Student: The target is beta-phosphoglucomutase from Bacillaceae.

Target sequence: MTSINAVIFDLDGVLADTVEFHYLSTKKVAEHLNVPFSRKMNQQFQGMNRGHMIEQLLKQTEQPYSKKDIEHLGNLKNKHYQSYIQTLTKEDVLPGMISFLDELKENHISTAIASSSSNAQTVLENLQIIDYFDSIVPAKEVKNMKPAPEIFLKAAQELNIDPSECAAIEDSEAGIKAIKETSMFSIGVGRDSAVMKADWHVVNTQEITWPKLKREVENR

Starting minibinder: SKEEMLRDVKELFRRHRVVRRIFRDIRSIIKELRNRIEEEVKRTGSEEAKRALKLAEELLDKNDREQDRLNDVLDLIIKIRNALRR

Folding the sequences together gives this model.
């Protein structure tokens, strides 16, 4: 039996009510390119880096494109996204997550952010929760993004805690696949079939509490 | 005053956030309903269940369109704030 000594958080859709802002900023790029973009496609893009998402949109134009085009459109997406995250306040922390972070702090559980977003620090600052985290893995230092496990393993390494003593929380298919490649205890949030494959699945972040997490780990 | 107008803008952001959360919750319920109907189609092959599945998919599409319109409102609120801050 392995106790949990760290919790590693994805940001978007776990701590931050920002999934819609990612959708909107990508939709702005799709409109610029005159290609269709849906919420279903957006869900398939969760966890991808910006360049990969942009390339998927460009492929739909059936026009040749360069790395420069990808970079330009990625910057356009980021400009839109940055405009949206300027509206964030503490009220945009997802339900129950501040209470959960308080519980982890009270129980001396280490915490880290494993987000693909280059804006993670700004989001955490605007949410007024950045001080809860012992580590924020810089997205730029991660070579292989989700569904590769690298970002989660790097988070555990930065905390100096064995992955088997970590729980990790995700709301995306790519994220759950990344966690499942490790020995971490996986927590999936939402109604997507992919997150139901986690070791512990909840529909709503409010269901995540420290006592329940301990119970779920014991009963695995 | 400009301060009063910016206070109104802050309240619009707050209210818009509440509505966005309601739409997200509704979308989640629609998806759950569609999944249950899909299971019923697999279990029975019922023509009634197949019709319900098609309607649930249409409901999801219409809800997605309303969320996009709600976000057009958000875009305007942001533009108003930016204009007032200049």
């Amino acid at each position: 039996m392995t106790s949990i000594n760290a919790v590693i958080f994805d940001l978007d859709g776990v701590l931050a009510d920002t999934v819609e802002f990612h959708y909107l900023s990508t939709k702005k790029v799709a409109e610029h390119l005159n290609v269709p973009f849906s919420r279903k496609m957006n869900q398939q893009f969760q966890g991808m880096n910006r360049g990969h998402m942009i390339e998927q949109l460009l492929k739909q134009t059936e026009q040749p494109y360069s790395k420069k085009d990808i970079e330009h459109l990625g910057n356009l997406k980021n400009k839109h996204y940055q405009s949206y995250i300027q509206t964030l306040t503490k009220e945009d922390v997802l339900p129950g997550m501040i209470s959960f972070l308080d519980e982890l702090k009270e129980n001396h559980i280490s915490t880290a952010i494993a987000s693909s977003s280059s804006n993670a620090q700004t989001v955490l600052e605007n949410l007024q929760i950045i001080d809860y985290f012992d580590s924020i893995v810089p997205a730029k230092e991660v070579k292989n993004m989700k569904p590769a496990p690298e970002i989660f393993l790097k988070a555990a390494q930065e905390l100096n805690i064995d992955p088997s003593e970590c729980a990790a929380i995700e709301d995306s298919e790519a994220g759950i696949k990344a966690i499942k490649e490790t020995s971490m205890f996986s927590i999936g949030v939402g109604r997507d079939s992919a997150v139901m494959k986690a070791d512990w699945h909840v529909v709503n972040t409010q269901e995540i509490t420290w006592p329940k997490l301990k119970r779920e780990v014991e009963n695995r | 005053s400009k301060e009063e107008m910016l206070r109104d803008v802050k309240e619009l952001f707050r209210r818009h956030r509440v509505v966005r959360r309601i739409f997200r919750d509704i979308r989640s319920i629609i998806k759950e309903l569609r999944n249950r109907i899909e299971e019923e189609v697999k279990r029975t092959g019922s023509e009634e269940a197949k019709r319900a599945l098609k309607l649930a998919e249409e409901l999801l599409d219409k809800n997605d369109r309303e969320q996009d319109r709600l976000n057009d409102v958000l875009d305007l609120i942001i533009k108003i704030r930016n204009a007032l801050r200049r």

All structures and binding effects here are predicted from modelled interfaces, not measured.

Take Q to M at position 67, where the binder's glutamine lies against target R39. Is my colleague right to expect weaker binding?

Tutor: No, predicted binding is comparable. Methionine also rests on R39, although binder D68 stops packing against target Y23. The amide seems dispensable, and the starting design remains the running best.

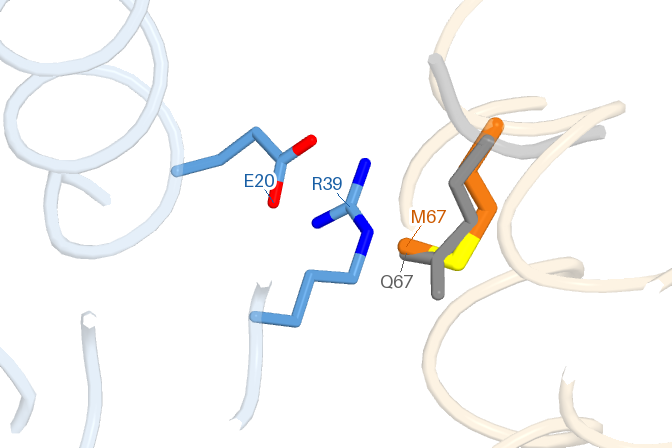
Q to M at position 67 near target E20 and R39, with the old side chain gray, the new one orange and target residues blue. Dashes in these pictures mark polar contacts in a single prediction; the text follows the consensus of the predictions, so the two can differ.

Student: Are R to W at position 21 and S to G at position 28 harmful or helpful together? Binder R21 forms a salt bridge with target D17 and a hydrogen bond to the backbone of target E91. Binder S28 grazes target R191.

Tutor: Helpful, the predictions say, so this mutant becomes the running best. W21 lies against the target's D92, L94 and P95, while G28 still only grazes R191. Binder R24 gains packing on target D17, and binder D25 and I29 engage R191. The ring may suit the nonpolar leucine and proline, but this mutant cannot separate the two substitutions.

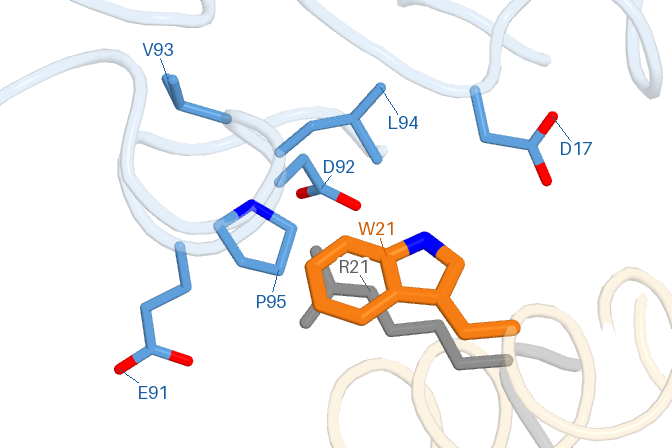
R to W at position 21, with target D17 and the E91 to P95 stretch.

Student: Does R to I at position 17 improve affinity? That arginine packs against target E91 and D92, pairing its charge with E91.

Tutor: No, predicted affinity drops sharply. Isoleucine touches target F21 instead, and binder W21 loses contact with D92. A nonpolar branch probably cannot replace a long, positive side chain beside these acids.

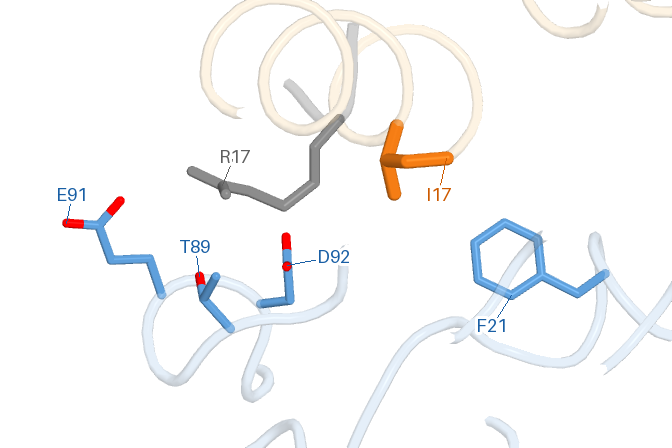
R to I at position 17, with target F21, T89, E91 and D92.

Student: Binder R27 rests against target R39 despite their like charges. My colleague thinks R to L at position 27 binds more poorly than the running best. Is that so?

Tutor: Yes, according to the prediction. Leucine finds no lasting contact. Binder D64 gains a salt bridge with R39, but binder R24 loses its bridge to target D17. The arginine's packing may be worth more than the repulsion costs.

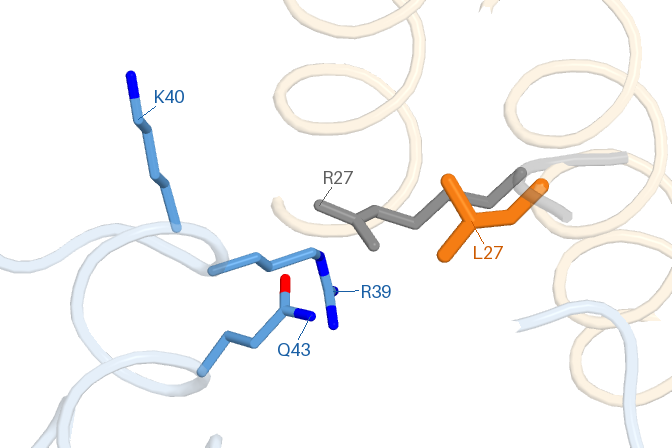
R to L at position 27, with target R39, K40 and Q43.

Student: Is R to Q at position 81 harmful or helpful? The arginine only brushes target Q86 and T87.

Tutor: Neither, apparently: computed binding is about the same. Glutamine makes no persistent contact, but there was probably little to lose at this edge. The running best stays.

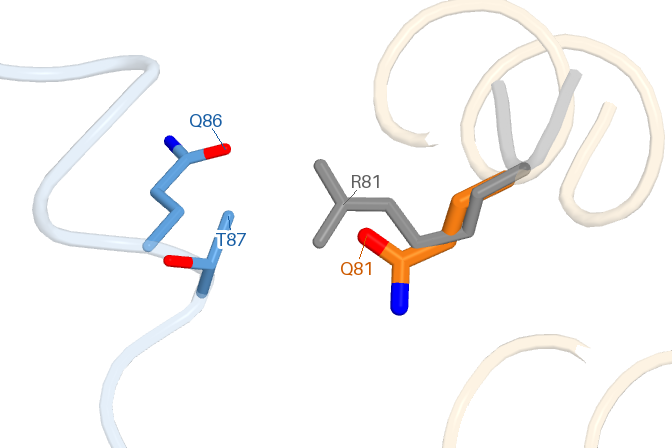
R to Q at position 81, with target Q86 and T87.

Student: Do K to L at position 31 and Q to E at position 67 improve affinity? Binder K31 skims target Q43, and binder Q67 leans on target R39.

Tutor: No, modelled affinity drops. L31 has no stable partner. E67 forms a salt bridge with R39 but also sits near the target's negative E20. That repulsion could outweigh the bridge, though either substitution may be responsible.

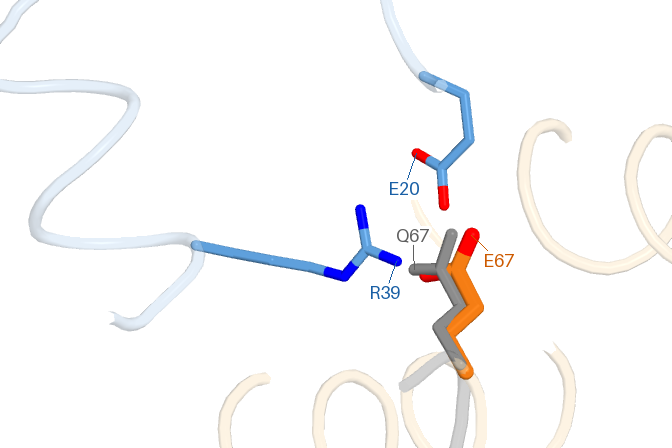
Q to E at position 67, with target E20 and R39.

Student: My colleague expects weaker binding from R to H at position 14 with I to F at position 78. Binder R14 makes a salt bridge with target E91, and binder I78 packs against target Y84 and T87. Do you agree?

Tutor: Yes, predicted binding is far weaker. H14 falls out of contact, while F78 touches S83 and T87 but not Y84. Both the lost charge pair and the displaced packing are plausible causes.

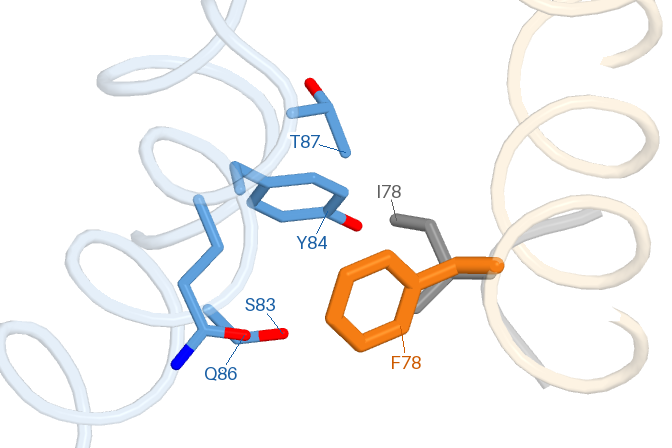
I to F at position 78, with target S83, Y84, Q86 and T87.

Student: Is W to R at position 21 harmful or helpful, with binder G28 kept? The tryptophan covers target D92, L94 and P95.

Tutor: Harmful, by the prediction. Arginine recovers its bonds to target D17 and the E91 backbone, but binder D25 and I29 let go of target R191. This isolates the tryptophan's contribution and suggests that broad packing serves better here than those polar bonds.

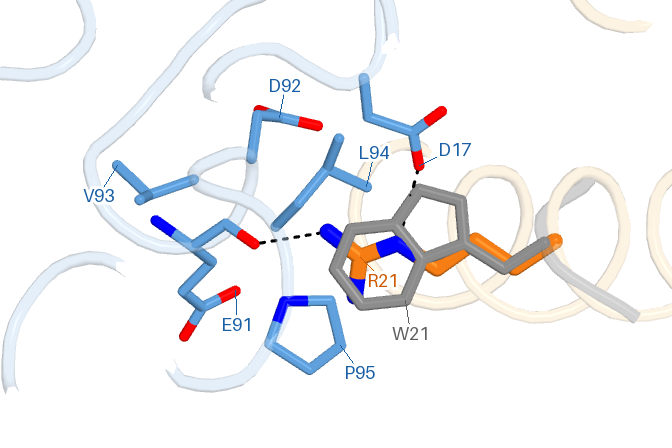
W to R at position 21, with target D17 and the E91 to P95 stretch.

Student: Does D to Q at position 68 improve affinity? The aspartate hydrogen-bonds to target Y23, packs against Y23 and K27, and forms a salt bridge with target R39.

Tutor: No, computed affinity falls steeply. Glutamine makes only a hydrogen bond to target K27, and binder D64 loses its packing on R39. A short, negative side chain seems necessary to hold Y23 and R39 together.

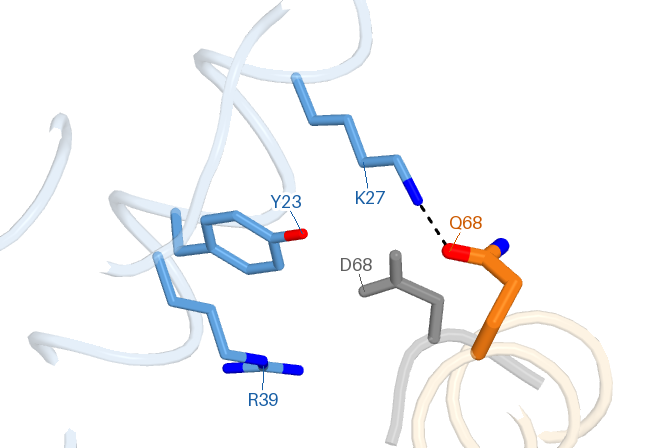
D to Q at position 68, with target Y23, K27 and R39.

Student: Binder E32 forms a salt bridge with target R191, and binder L74 rests on target Y84. Does E to Q at position 32 with L to I at position 74 weaken binding, as my colleague suspects?

Tutor: Yes, the mutant is predicted to bind more poorly. Q32 hardly reaches R191, while I74 still meets Y84. The cost could come from the missing charge or from isoleucine's different branching.

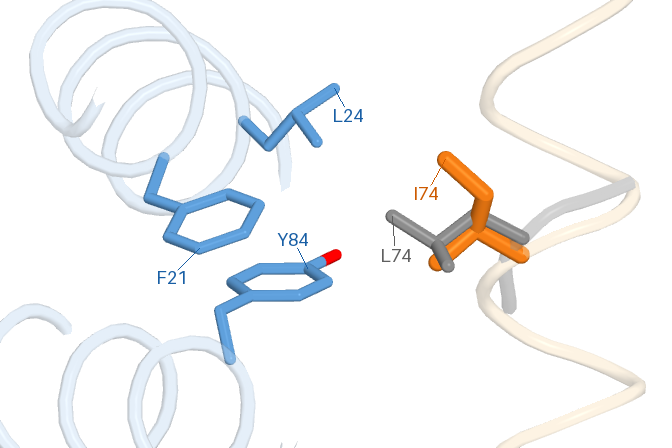
L to I at position 74, with target F21, L24 and Y84.

Student: Is R to E at position 20 harmful or helpful? The binder's arginine lies against target F21.

Tutor: Very harmful in the model. The new glutamate sits near the target's D17 and E20, and binder R17 loses its salt bridge with target E91. Repulsion from this acidic patch probably disturbs the neighboring contacts.

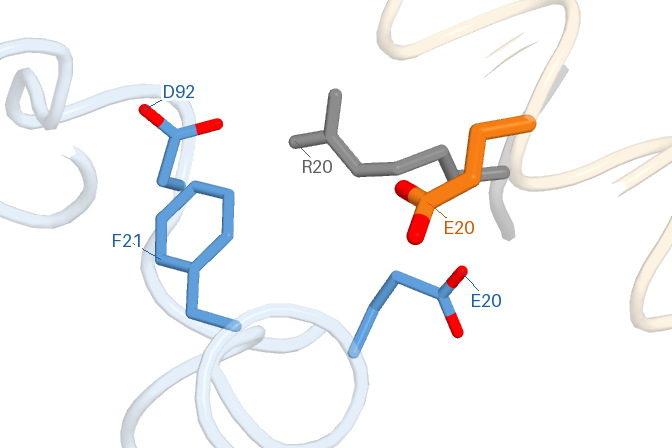
R to E at binder position 20, with target E20, F21 and D92.

Student: Does I to R at position 78, the isoleucine against target Y84 and T87, improve affinity?

Tutor: No, predicted affinity drops greatly. The arginine cannot be placed reliably, so contacts do not explain the result. With the earlier phenylalanine mutant, it hints that this spot prefers a compact nonpolar residue.

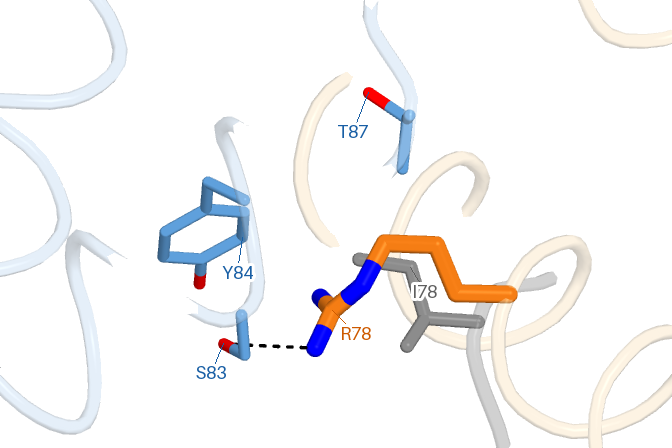
I to R at position 78, with target S83, Y84 and T87.

Student: Binder R27 and Q67 both touch target R39. My colleague thinks R to K at position 27 with Q to E at position 67 binds more poorly. Is that true?

Tutor: Yes, much more poorly in the prediction. The lysine keeps the repulsion from R39 but loses the packing. E67 again bridges to R39 while sitting near target E20. Both mutants carrying E67 fare badly, but neither isolates it.

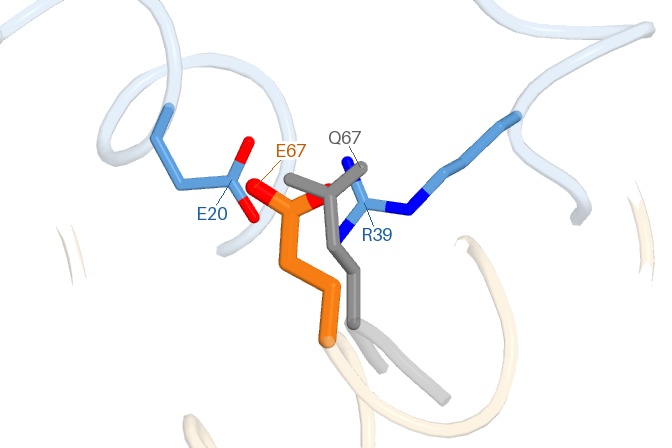
Q to E at position 67, with target E20 and R39.

Student: Is E to Q at position 32 alone harmful or helpful? It replaces the acid paired with target R191.

Tutor: Neither, apparently. Predicted binding is similar, and the running best stays. Glutamine hydrogen-bonds to R191, which seems an adequate replacement. That points to isoleucine at position 74, alone or in combination, as the problem in the earlier pair.

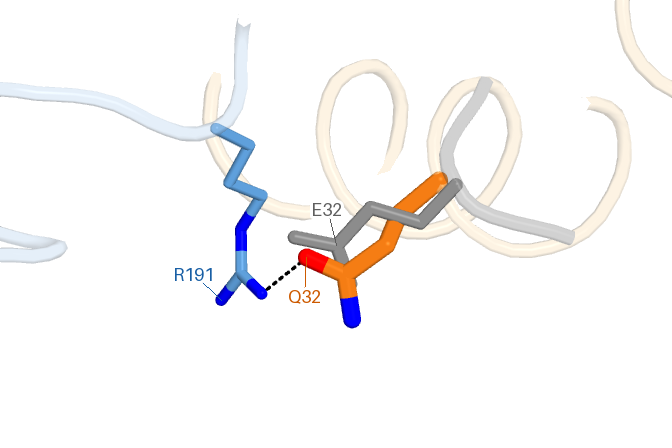
E to Q at position 32, with target R191.

Student: Does N to A at position 71 improve affinity? The asparagine hydrogen-bonds to target E20 and packs against target L24.

Tutor: Yes, predicted affinity improves, and this mutant becomes the running best. Alanine gives up the hydrogen bond but keeps the L24 contact. It favors helices and avoids burying a polar amide beside leucine, either of which could explain the gain.

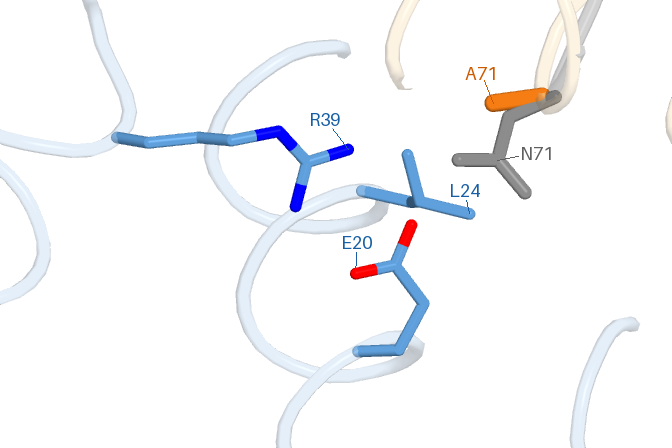
N to A at position 71, with target E20, L24 and R39.

Student: With binder A71 in place, Q67 still touches target R39. Is my colleague right that Q to M at position 67 now weakens binding?

Tutor: No, modelled binding is again comparable. Methionine keeps the R39 contact, and binder D68 again loses its packing on target Y23. Either uncharged side chain seems acceptable, and Q67 stays.

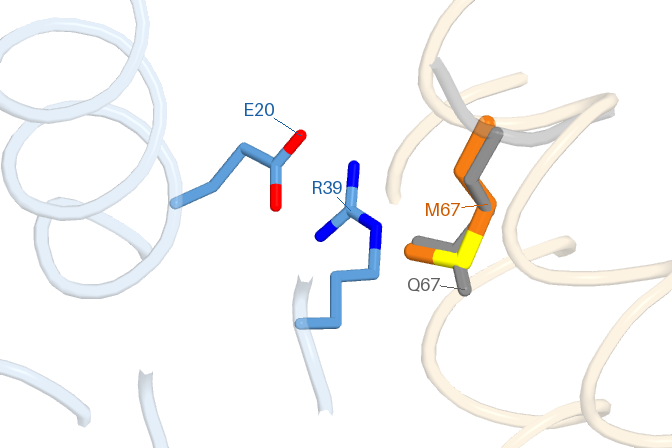
Q to M at position 67, with target E20 and R39.

Student: Are F to Q at position 13 and D to Q at position 75 harmful or helpful? Binder F13 packs against target T87. Binder D75 forms a salt bridge with target K28 and a hydrogen bond with target Y84.

Tutor: Harmful, as computed. Q13 only grazes T87, and Q75 keeps the bond to Y84 but loses K28. Binder R20 also leaves target F21. Reduced packing, the lost charge pair or both could be responsible.

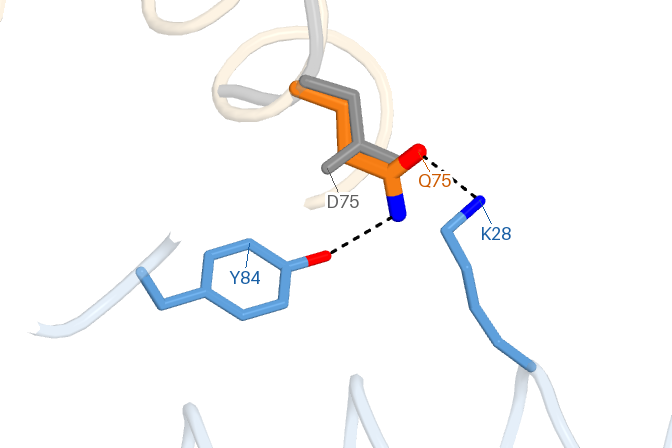
D to Q at position 75, with target K28 and Y84.

Student: Does K to M at position 31 improve affinity? In the running best, this lysine hydrogen-bonds to target Q43.

Tutor: No, predicted affinity is steady. Methionine only brushes Q43, so that hydrogen bond probably contributes little. K31 stays.

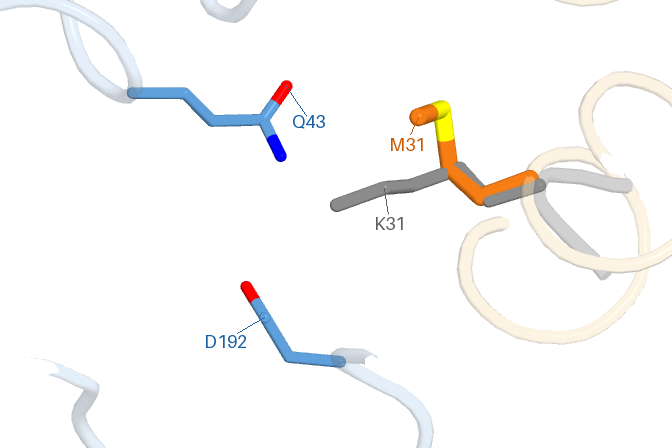
K to M at position 31, with target Q43 and D192.

Student: Which design is best overall?

Tutor: The one carrying R to W at position 21, S to G at position 28 and N to A at position 71. It is predicted to bind far better than the start, with a confidently modelled interface.

Its sequence: SKEEMLRDVKELFRRHRVVRWIFRDIRGIIKELRNRIEEEVKRTGSEEAKRALKLAEELLDKNDREQDRLADVLDLIIKIRNALRR

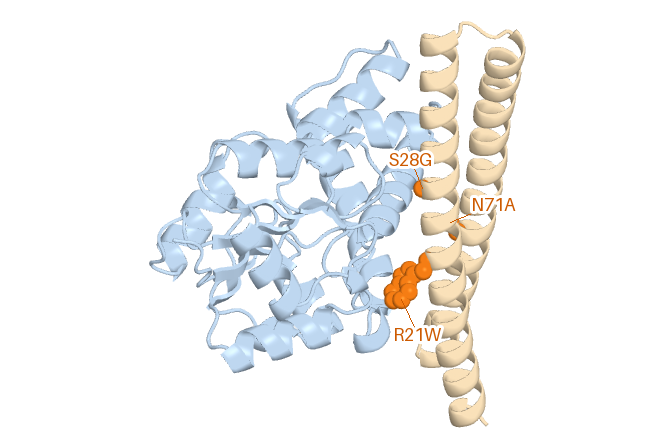
The final complex, with the target pale blue, the binder pale orange and side chains that differ from the start as orange spheres.

Student: What does this target want from a binder?

Tutor: On the binder's first helix, the predictions favor tryptophan at position 21 against target L94 and P95. They also favor arginines: at 17 beside target E91 and D92, at 20 against target F21, and at 27 against target R39.

On the second helix, they favor aspartate at 68 for target Y23 and R39, a small alanine at 71 against target L24, and isoleucine at 78 against target Y84 and T87. Binder F13, R14, L74 and D75 look worth keeping too, though that evidence comes only from paired substitutions. Positions 31, 32 and 81 tolerate some change, and 67 accepts methionine.

The predictions argue against a negative charge near target D17 and E20, clearly from binder position 20 and possibly from 67. They also disfavor trading the charged residues at 17 and 68 for neutral ones, or putting a long, charged side chain at 78.